Biochemist: The target is an HTH arsR-type domain-containing protein from an unclassified Candidatus Saccharibacteria.
Target sequence: MMNVRQVEKIVKGFANRRRIQILMIIENNPGITLYEIAQKAKIRFRNASEHTRKLAEAELIVKKYKAQTVEHRLTDRGRKALKFCRIIE
The binder is an antibody Fv, with H: for the heavy chain, L: for the light chain, and each chain numbered sequentially.
Starting design: VH: QVQLQQSGPELVKPGASVKMSCKASGYTFTDYDIGWVKQRTGQGLEWIGEIVPQYGITYYNEKFKDKATLTADKSSNTAYMQLSSLTSEDSAVYFCARQPQKPEYGMDYWGQGTTVTVSS VL: DIELTQSPASLSASVGETVTITCRASGNADDDIAWYQQKQGKSPQLLVYKASNLADGVPSRFSGSGSGTQYSLKINSLQPEDFGSYYCQHDDEDLTTTFGGGTKLEIK

In silico complex, binder last:
């Protein structure tokens, strides 16, 4: 049986045009930093920070902490979310 | 207690440059952005730009892109704004203000302002 | 870019009255509206953020409301210390910040 509460959490995590854009940016640039995400998405640093926080909460990305920076990578769920988006486009 | 202490008033000639400071205390400087706002006498508020001190990332109002230069020094908890090629239109009070790194929040703490007077 | 139009530009009211100041956005502001009070000769002070949340230490007689393109700041039971100028602000994630033109509130 589908866990509809979990599915709602995942869907809400990427139901935003900027978060879909950021997922594609991370797909094309594994290990990308928050600064680079903000630059490529052409949005403010604090807005990119909030979007990646929401993506991480939905388990669509993982944050890997380095000494001076945070790297972003897609999870398997994040890759599936992008596949879904491409199917319904 | 959060405080933004701005440098004192500047009386300058047209064509000159001026650099003002905004020294932060009472919080972790690199956890917040610093915005800059212009107010001419008897006029409203006008956003100049902002800086993310941790990385030196700047965003400018297009109107001020060739007028203002924003920098920050993490070691002294100080943000700076330089205005170049001054004209009488640049005579104003300039505020720095702290901006939380969450998009929903406004500028929660403001400096006292630096008055710039450009006299010919 | 989203433009903000405040109205009225100026307003006179008596102590104890309730006043409302409006801020109209040229497009959907998504509740990313803040309100500031500036007393004569002083720095602005944050009153409201995210359209309806009171900043710390702001008296409960102040309230913000609105959605979409229409936002308001309401001051119940106006006090002598409430006179000054009021500004709305919108913070666009596409790299702009805009202030409204301001409303000057004078106490009769």
């Amino acid at each position: 049986m589908m866990n509809v509460r979990q599915v709602e959490k995942i869907v809400k995590g990427f139901a935003n045009r900027r978060r879909i854009q950021i997922l594609m940016i991370i797909e094309n640039n594994p290990g990308i930093t928050l600064y680079e995400i903000a630059q490529k998405a052409k949005i403010r640093f604090r807005n990119a920070s909030e979007h990646t926080r929401k993506l991480a909460e939905a388990e669509l990305i993982v944050k890997k902490y380095k000494a001076q920076t945070v790297e972003h990578r897609l999870t398997d769920r994040g890759r599936k979310a992008l596949k879904f988006c491409r199917i319904i486009e | 207690q959060v405080q933004l202490q701005q440098s004192g008033p500047e009386l300058v000639k047209p064509g000159a440059s001026v650099k003002m400071s905004c020294k932060a205390s009472g919080y972790t400087f690199t956890d917040y952005d610093i915005g800059w706002v212009k107010q001419r006498t008897g006029q409203g508020l006008e956003w100049i730009g902002e800086i993310v001190p941790q990385y030196g990332i700047t965003y400018y109002n297009e109107k001020f892109k060739d007028k203002a230069t924003l920098t920050a020094d993490k070691s002294s908890n100080t943000a700076y704004m330089q205005l170049s090629s001054l004209t009488s239109e640049d005579s104003a009070v300039y505020f720095c203000a702290r901006q939380p790194q969450k998009p929903e929040y406004g500028m929660d703490y403001w400096g006292q302002g630096t008055t710039v007077t450009v006299s010919s | 870019d989203i433009e903000l139009t405040q109205s009225p530009a100026s307003l006179s009211a008596s102590v104890g009255e309730t006043v409302t100041i409006t801020c109209r956005a040229s497009g959907n502001a998504d509740d990313d509206i803040a309100w500031y009070q500036q007393k004569q000769g002083k720095s602005p002070q944050l009153l409201v953020y995210k359209a309806s949340n009171l900043a710390d230490g702001v008296p409960s007689r102040f309230s913000g409301s609105g959605s979409g393109t229409q936002y308001s700041l309401k001051i119940n039971s106006l006090q002598p210390e409430d006179f000054g100028s009021y500004y709305c602000q919108h913070d666009d994630e596409d790299l702009t910040t805009t202030f409204g033109g301001g409303t000057k509130l004078e106490i009769k």
Every structure and every verdict on binding here is computed; none has been measured in a laboratory.

Biochemist: The first mutant puts phenylalanine in place of H:Tyr55, in CDR-H2, and lysine in place of H:Gln99, in CDR-H3. How does it compare with the starting design?

Structural biologist: It is less likely to bind, by the model. H:Tyr55 rests against the target's Phe45, and phenylalanine still does. H:Gln99 lies against the target's Arg46; lysine stays there but sets one positive charge beside another, a plausible reason for the loss. The pair was tested together, so the blame can't be divided. The starting design remains the best design so far.

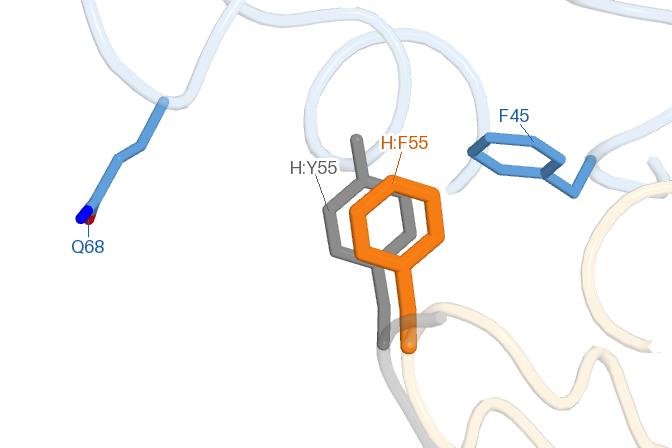
Close-up of phenylalanine (orange) in place of H:Tyr55 (gray), with the target's Phe45 and Gln68 in blue. Each close-up shows one of several predicted models, with close polar atoms joined by dashes; a bond that most other predictions lack is treated as absent in the text.

Biochemist: Next, valine in place of H:Tyr55 comes with tyrosine in place of L:Glu93, in CDR-L3. What happens?

Structural biologist: A large predicted loss, so this mutant is dropped. H:Tyr55 had its contact with Phe45. L:Glu93 touched the target's Asn47, hydrogen-bonded to His51 and paired backbone to backbone with Arg44. The model finds no reliable placement for the mutant, so its new contacts can't be read. Valine is smaller and not aromatic, and tyrosine lacks glutamate's charge; either change could plausibly hurt.

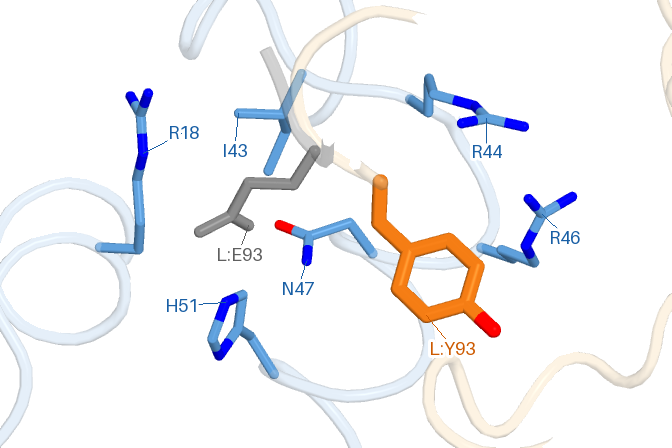
Close-up of tyrosine in place of L:Glu93, with the target's Arg18, Ile43, Arg44, Arg46, Asn47 and His51.

Biochemist: What about histidine in place of L:Glu93, together with glutamine in place of L:Thr97, also in CDR-L3?

Structural biologist: This mutant is predicted to be very harmful, and the starting design stays in front. The same L:Glu93 contacts are at stake, along with a hydrogen bond from L:Thr97 to the target's Arg44. Again the model gives no dependable pose. Losing glutamate's negative charge near a basic surface may contribute, but the larger glutamine could matter too.

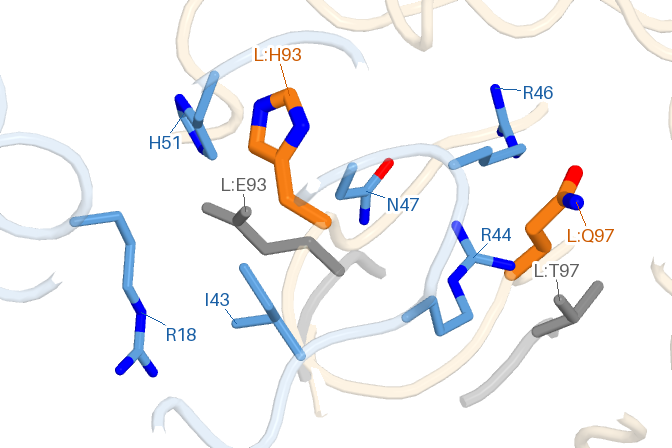
Close-up of histidine in place of L:Glu93 and glutamine in place of L:Thr97, with the target's Arg18, Ile43, Arg44, Arg46, Asn47 and His51.

Biochemist: Now glutamine in place of L:Glu93, with serine in place of L:Leu95, two positions along the same loop?

Structural biologist: The modelled interface deteriorates, and the mutant is not kept. Glutamine holds the hydrogen bond to His51 and touches Arg18 and Asn47, but the backbone pairing with Arg44 is gone. L:Leu95 lay against Ile43 and Arg44; serine keeps only a faint contact with Arg44, probably because it is small and polar. On the heavy chain, H:Asp33 loses its salt bridge with Arg46, while H:Gln101 and H:Pro103 move against that arginine.

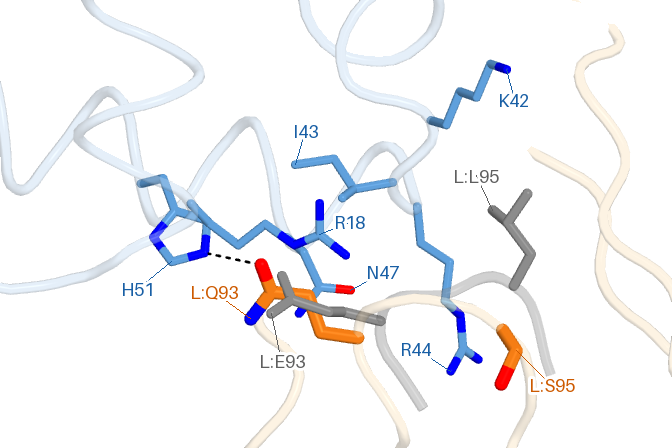
Close-up of glutamine in place of L:Glu93 and serine in place of L:Leu95, with the target's Arg18, Lys42, Ile43, Arg44, Asn47 and His51.

Biochemist: The next pair is tryptophan in place of H:Gln101, in CDR-H3, and glutamate in place of L:Asp91, in CDR-L3. Does it help?

Structural biologist: No, the pair is predicted to destabilize the complex, and the starting design still leads. H:Gln101 had only weak contact with Phe45 and Arg46, whereas tryptophan presses on both and on Ser49. L:Asp91 bridged Arg44 and Arg46; glutamate keeps the bridge to Arg46 and merely touches Arg44. That weaker hold on Arg44 may cost something, but the added tryptophan contacts don't explain a loss.

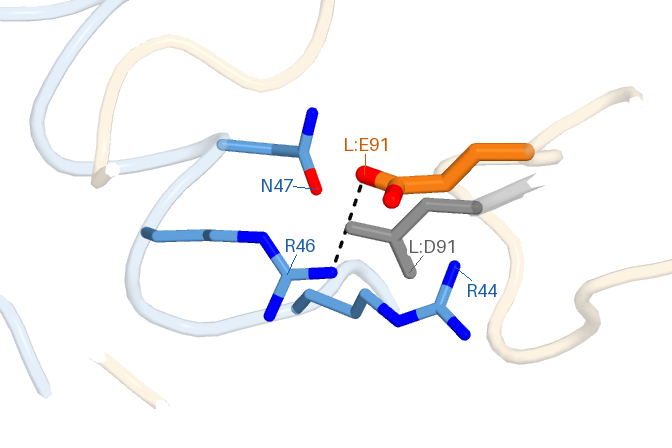
Close-up of glutamate in place of L:Asp91, with the target's Arg44, Arg46 and Asn47.

Biochemist: Then glycine in place of H:Glu104, in CDR-H3, with serine in place of L:Thr97?

Structural biologist: By the model, this mutant is less likely to bind than the best design so far, which stands. H:Glu104 sits near the target's Glu50, negative beside negative, and glycine removes that repulsion. Serine, however, loses the hydrogen bond L:Thr97 made to Arg44. That lost bond may outweigh the relief, though the two effects were never separated.

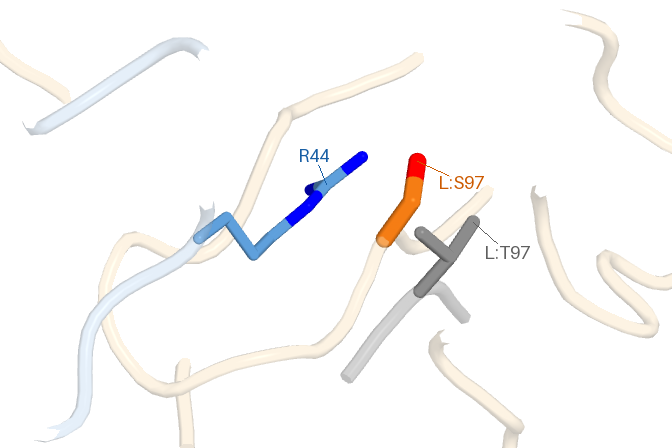
Close-up of serine in place of L:Thr97, with the target's Arg44.

Biochemist: Glutamate in place of L:Asp91 returns, this time beside serine in place of H:Asp31, in CDR-H1. What is the verdict?

Structural biologist: A predicted gain, and this mutant becomes the best design so far. Neither H:Asp31 nor its serine replacement keeps a steady contact with the target. At L:91, the bridge to Arg46 survives and the one to Arg44 goes. These contacts don't explain the improvement, and nothing shows which substitution brings it.

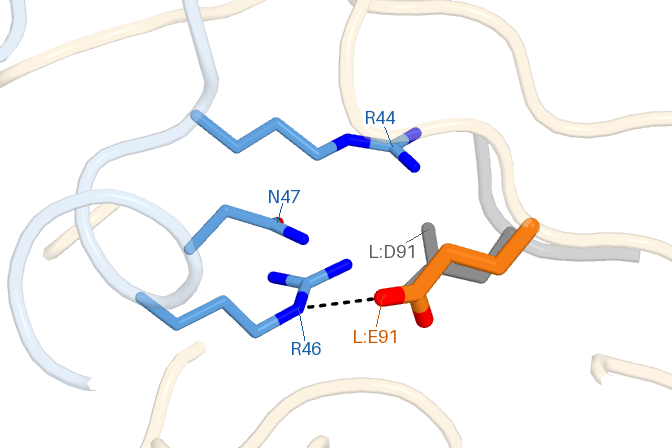
Close-up of glutamate in place of L:Asp91, with the target's Arg44, Arg46 and Asn47.

Biochemist: On that new background, try tyrosine in place of H:Asp33, in CDR-H1, and isoleucine in place of H:Glu50, in CDR-H2.

Structural biologist: The modelled interface deteriorates badly, so the mutant is rejected. H:Asp33 bridged the target's Arg46, and H:Glu50 bridged both Arg44 and Arg46. The pair removes two negative charges facing arginines, which probably explains much of the damage. No trustworthy pose remains to show what the new side chains do.

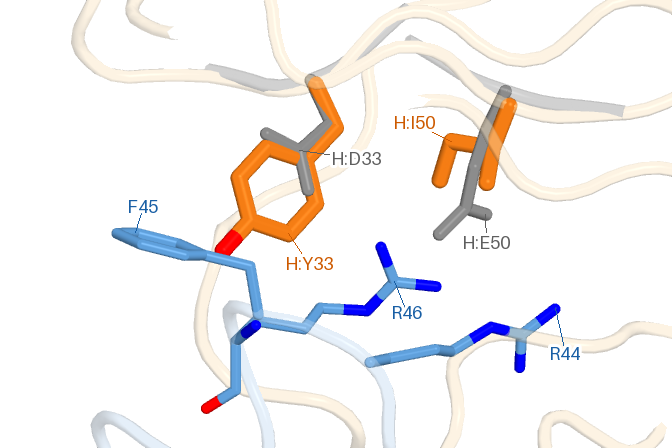
Close-up of tyrosine in place of H:Asp33 and isoleucine in place of H:Glu50, laid onto the earlier design's pose, with the target's Arg44, Phe45 and Arg46.

Biochemist: And leucine in place of H:Asp33, with serine in place of L:Thr97?

Structural biologist: It is far less likely to bind, by the model, and is not carried forward. Leucine still touches Arg46 but can't form aspartate's salt bridge, a likely part of the cost. H:Glu50 also loses its bridge to Arg46, and serine again gives up the hydrogen bond to Arg44. H:Tyr59 gains contact with Phe45, evidently too little to compensate.

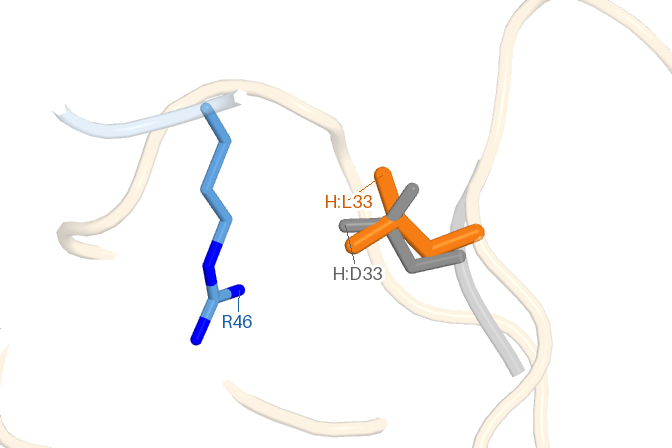
Close-up of leucine in place of H:Asp33, with the target's Arg46.

Biochemist: Next is isoleucine in place of H:Tyr59, in CDR-H2, with glutamine in place of L:Glu93.

Structural biologist: Another large predicted loss leaves the best design so far unchanged. H:Tyr59 lay on Arg44 and hydrogen-bonded to the backbone of Phe45; isoleucine has no hydroxyl for such a bond. In this background L:Glu93 also bridged Arg18, and uncharged glutamine can't. Either loss could matter, but the mutant's own pose is too uncertain to interpret.

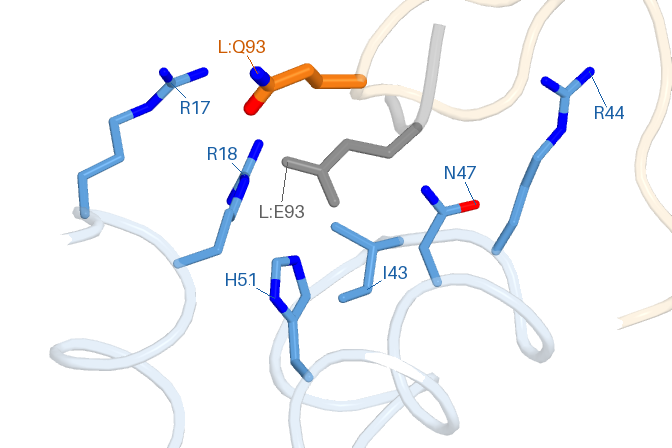
Close-up of glutamine in place of L:Glu93, laid onto the earlier design's pose, with the target's Arg17, Arg18, Ile43, Arg44, Asn47 and His51.

Biochemist: How about two conservative changes in CDR-L3: glutamate in place of L:Asp94 and isoleucine in place of L:Leu95?

Structural biologist: The pair is predicted to be harmless, with no clear change either way, and it isn't adopted. Glutamate keeps the salt bridges L:Asp94 made with the target's Arg17 and Arg18, as its equal charge would suggest. Isoleucine loses contact with Ile43 and only grazes Arg44 in this model.

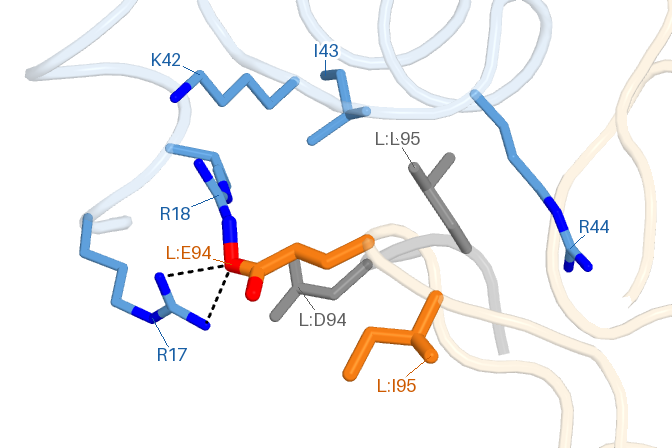
Close-up of glutamate in place of L:Asp94 and isoleucine in place of L:Leu95, with the target's Arg17, Arg18, Lys42, Ile43 and Arg44.

Biochemist: Now tyrosine in place of H:Pro103, in CDR-H3, and lysine in place of L:Asp94?

Structural biologist: This mutant is predicted to destabilize the complex strongly, and it is set aside. L:Asp94 bridged Arg17 and Arg18, but lysine puts a positive charge near Arg18, so repulsion probably replaces attraction. H:Pro103 touched Asn47 and Glu50; tyrosine keeps only Glu50. L:Glu91 gains contact with Arg44, which doesn't rescue the result.

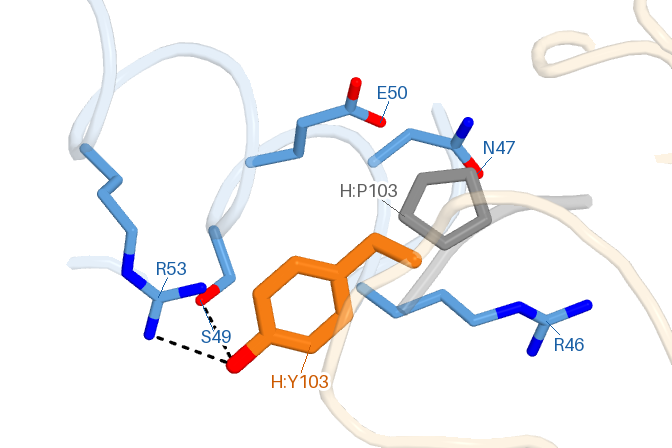
Close-up of tyrosine in place of H:Pro103, with the target's Arg46, Asn47, Ser49, Glu50 and Arg53.

Biochemist: Two CDR-H2 positions come next: tyrosine in place of H:Glu50 and leucine in place of H:Tyr55.

Structural biologist: They are predicted to be very harmful together, and the best design so far keeps its place. H:Glu50 supplied salt bridges to Arg44 and Arg46, while H:Tyr55 covered Phe45. Tyrosine lacks the charge for those bridges, and leucine lacks an aromatic ring. The model offers no reliable pose, so the two contributions stay tangled.

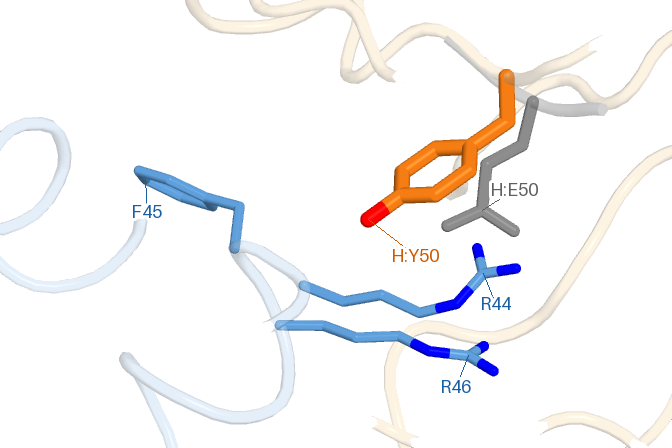
Close-up of tyrosine in place of H:Glu50, with the target's Arg44, Phe45 and Arg46.

Biochemist: What if lysine takes the place of H:Pro103, while aspartate returns in place of L:Glu91?

Structural biologist: A predicted loss, so glutamate stays at L:91. Aspartate regains the bridge to Arg44 and keeps the one to Arg46, yet the mutant does worse. Lysine retains contact with Asn47 but not Glu50, and H:Glu104 now lies near the target's Glu50. That like-charge approach may contribute.

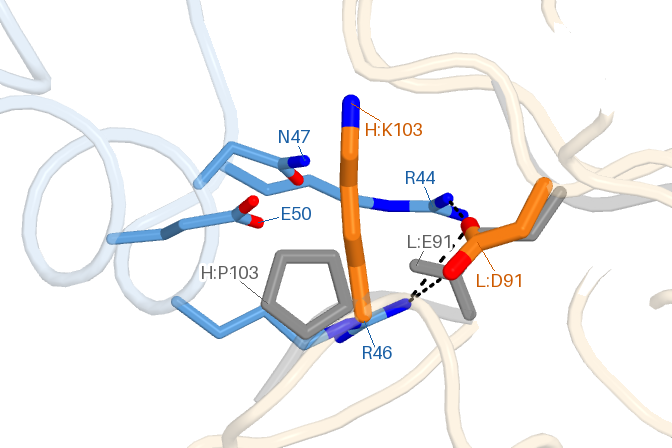
Close-up of lysine in place of H:Pro103 and aspartate in place of L:Glu91, with the target's Arg44, Arg46, Asn47 and Glu50.

Biochemist: Isoleucine in place of L:Leu95 comes back, now with threonine in place of H:Pro53, in CDR-H2.

Structural biologist: The modelled interface improves, and both substitutions enter the best design so far. Isoleucine keeps leucine's contacts with Ile43 and Arg44, consistent with its similar size and greasiness. Position H:53 has no steady target contact before or after. The contacts therefore don't account for the gain.

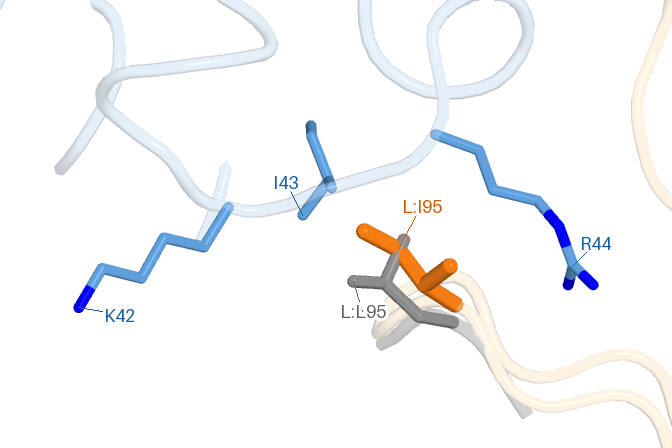
Close-up of isoleucine in place of L:Leu95, with the target's Lys42, Ile43 and Arg44.

Biochemist: And serine in place of L:Asp32, in CDR-L1, with serine in place of L:Thr96, in CDR-L3?

Structural biologist: This mutant is more likely to bind, by the model, and replaces the best design so far. Position L:32 makes no steady target contact either way. At L:96 the backbone hydrogen bond to Arg44 survives the side-chain change. H:Asp33, though unchanged, loses its bridge to Arg46, so the visible contacts leave the gain unexplained.

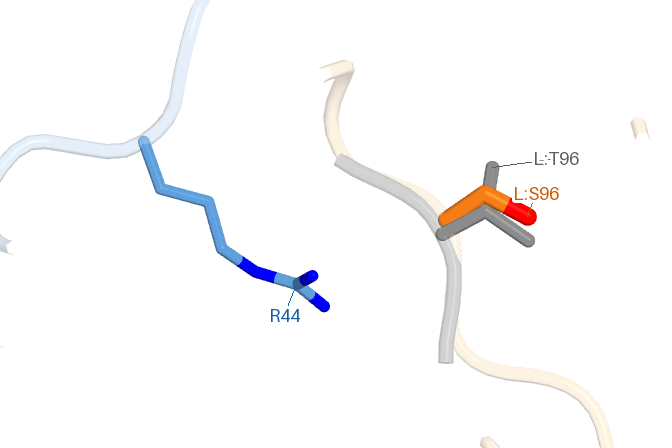
Close-up of serine in place of L:Thr96, with the target's Arg44.

Biochemist: Which design finishes best, and what does this target want from a binder?

Structural biologist: That last mutant is the overall best, with a large predicted gain over the start. It carries H:Ser31, H:Thr53, L:Ser32, L:Glu91, L:Ile95 and L:Ser96.
Final design: VH: QVQLQQSGPELVKPGASVKMSCKASGYTFTSYDIGWVKQRTGQGLEWIGEIVTQYGITYYNEKFKDKATLTADKSSNTAYMQLSSLTSEDSAVYFCARQPQKPEYGMDYWGQGTTVTVSS VL: DIELTQSPASLSASVGETVTITCRASGNADDSIAWYQQKQGKSPQLLVYKASNLADGVPSRFSGSGSGTQYSLKINSLQPEDFGSYYCQHEDEDISTTFGGGTKLEIK

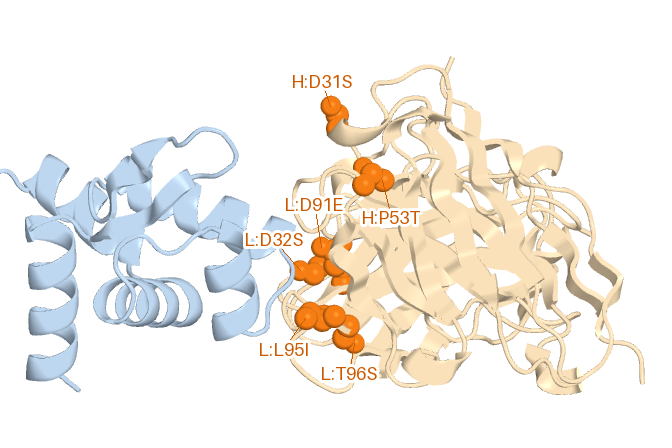
The whole final complex, with the target pale blue, the binder pale orange, and the side chains that differ from the start as orange spheres.

Structural biologist: The predictions favor acidic side chains facing the target's arginines. H:Glu50 serves Arg44 and Arg46, L:Glu93 serves Arg18, and L:94 should stay acidic: glutamate is tolerated there, while lysine appears in a much worse pair. At L:91 both acids can bridge Arg46, and the trials lean toward glutamate without proving it. H:Asp33 is less clear: its tyrosine and leucine mutants fare far worse, yet the final model lacks its salt bridge.

Biochemist: And the uncharged positions?

Structural biologist: Keep tyrosine at H:55 against Phe45, and at H:59, where it also hydrogen-bonds to that residue's backbone. L:95 favors a greasy leucine or isoleucine over serine. Threonine looks best at L:97, and proline at H:103. L:96 tolerates serine, since its backbone makes the bond. Avoid adding positive charge beside the arginines, or trading the key acids for neutral side chains. Every mutant paired two substitutions, so these are leanings about positions, not separate measures of each one.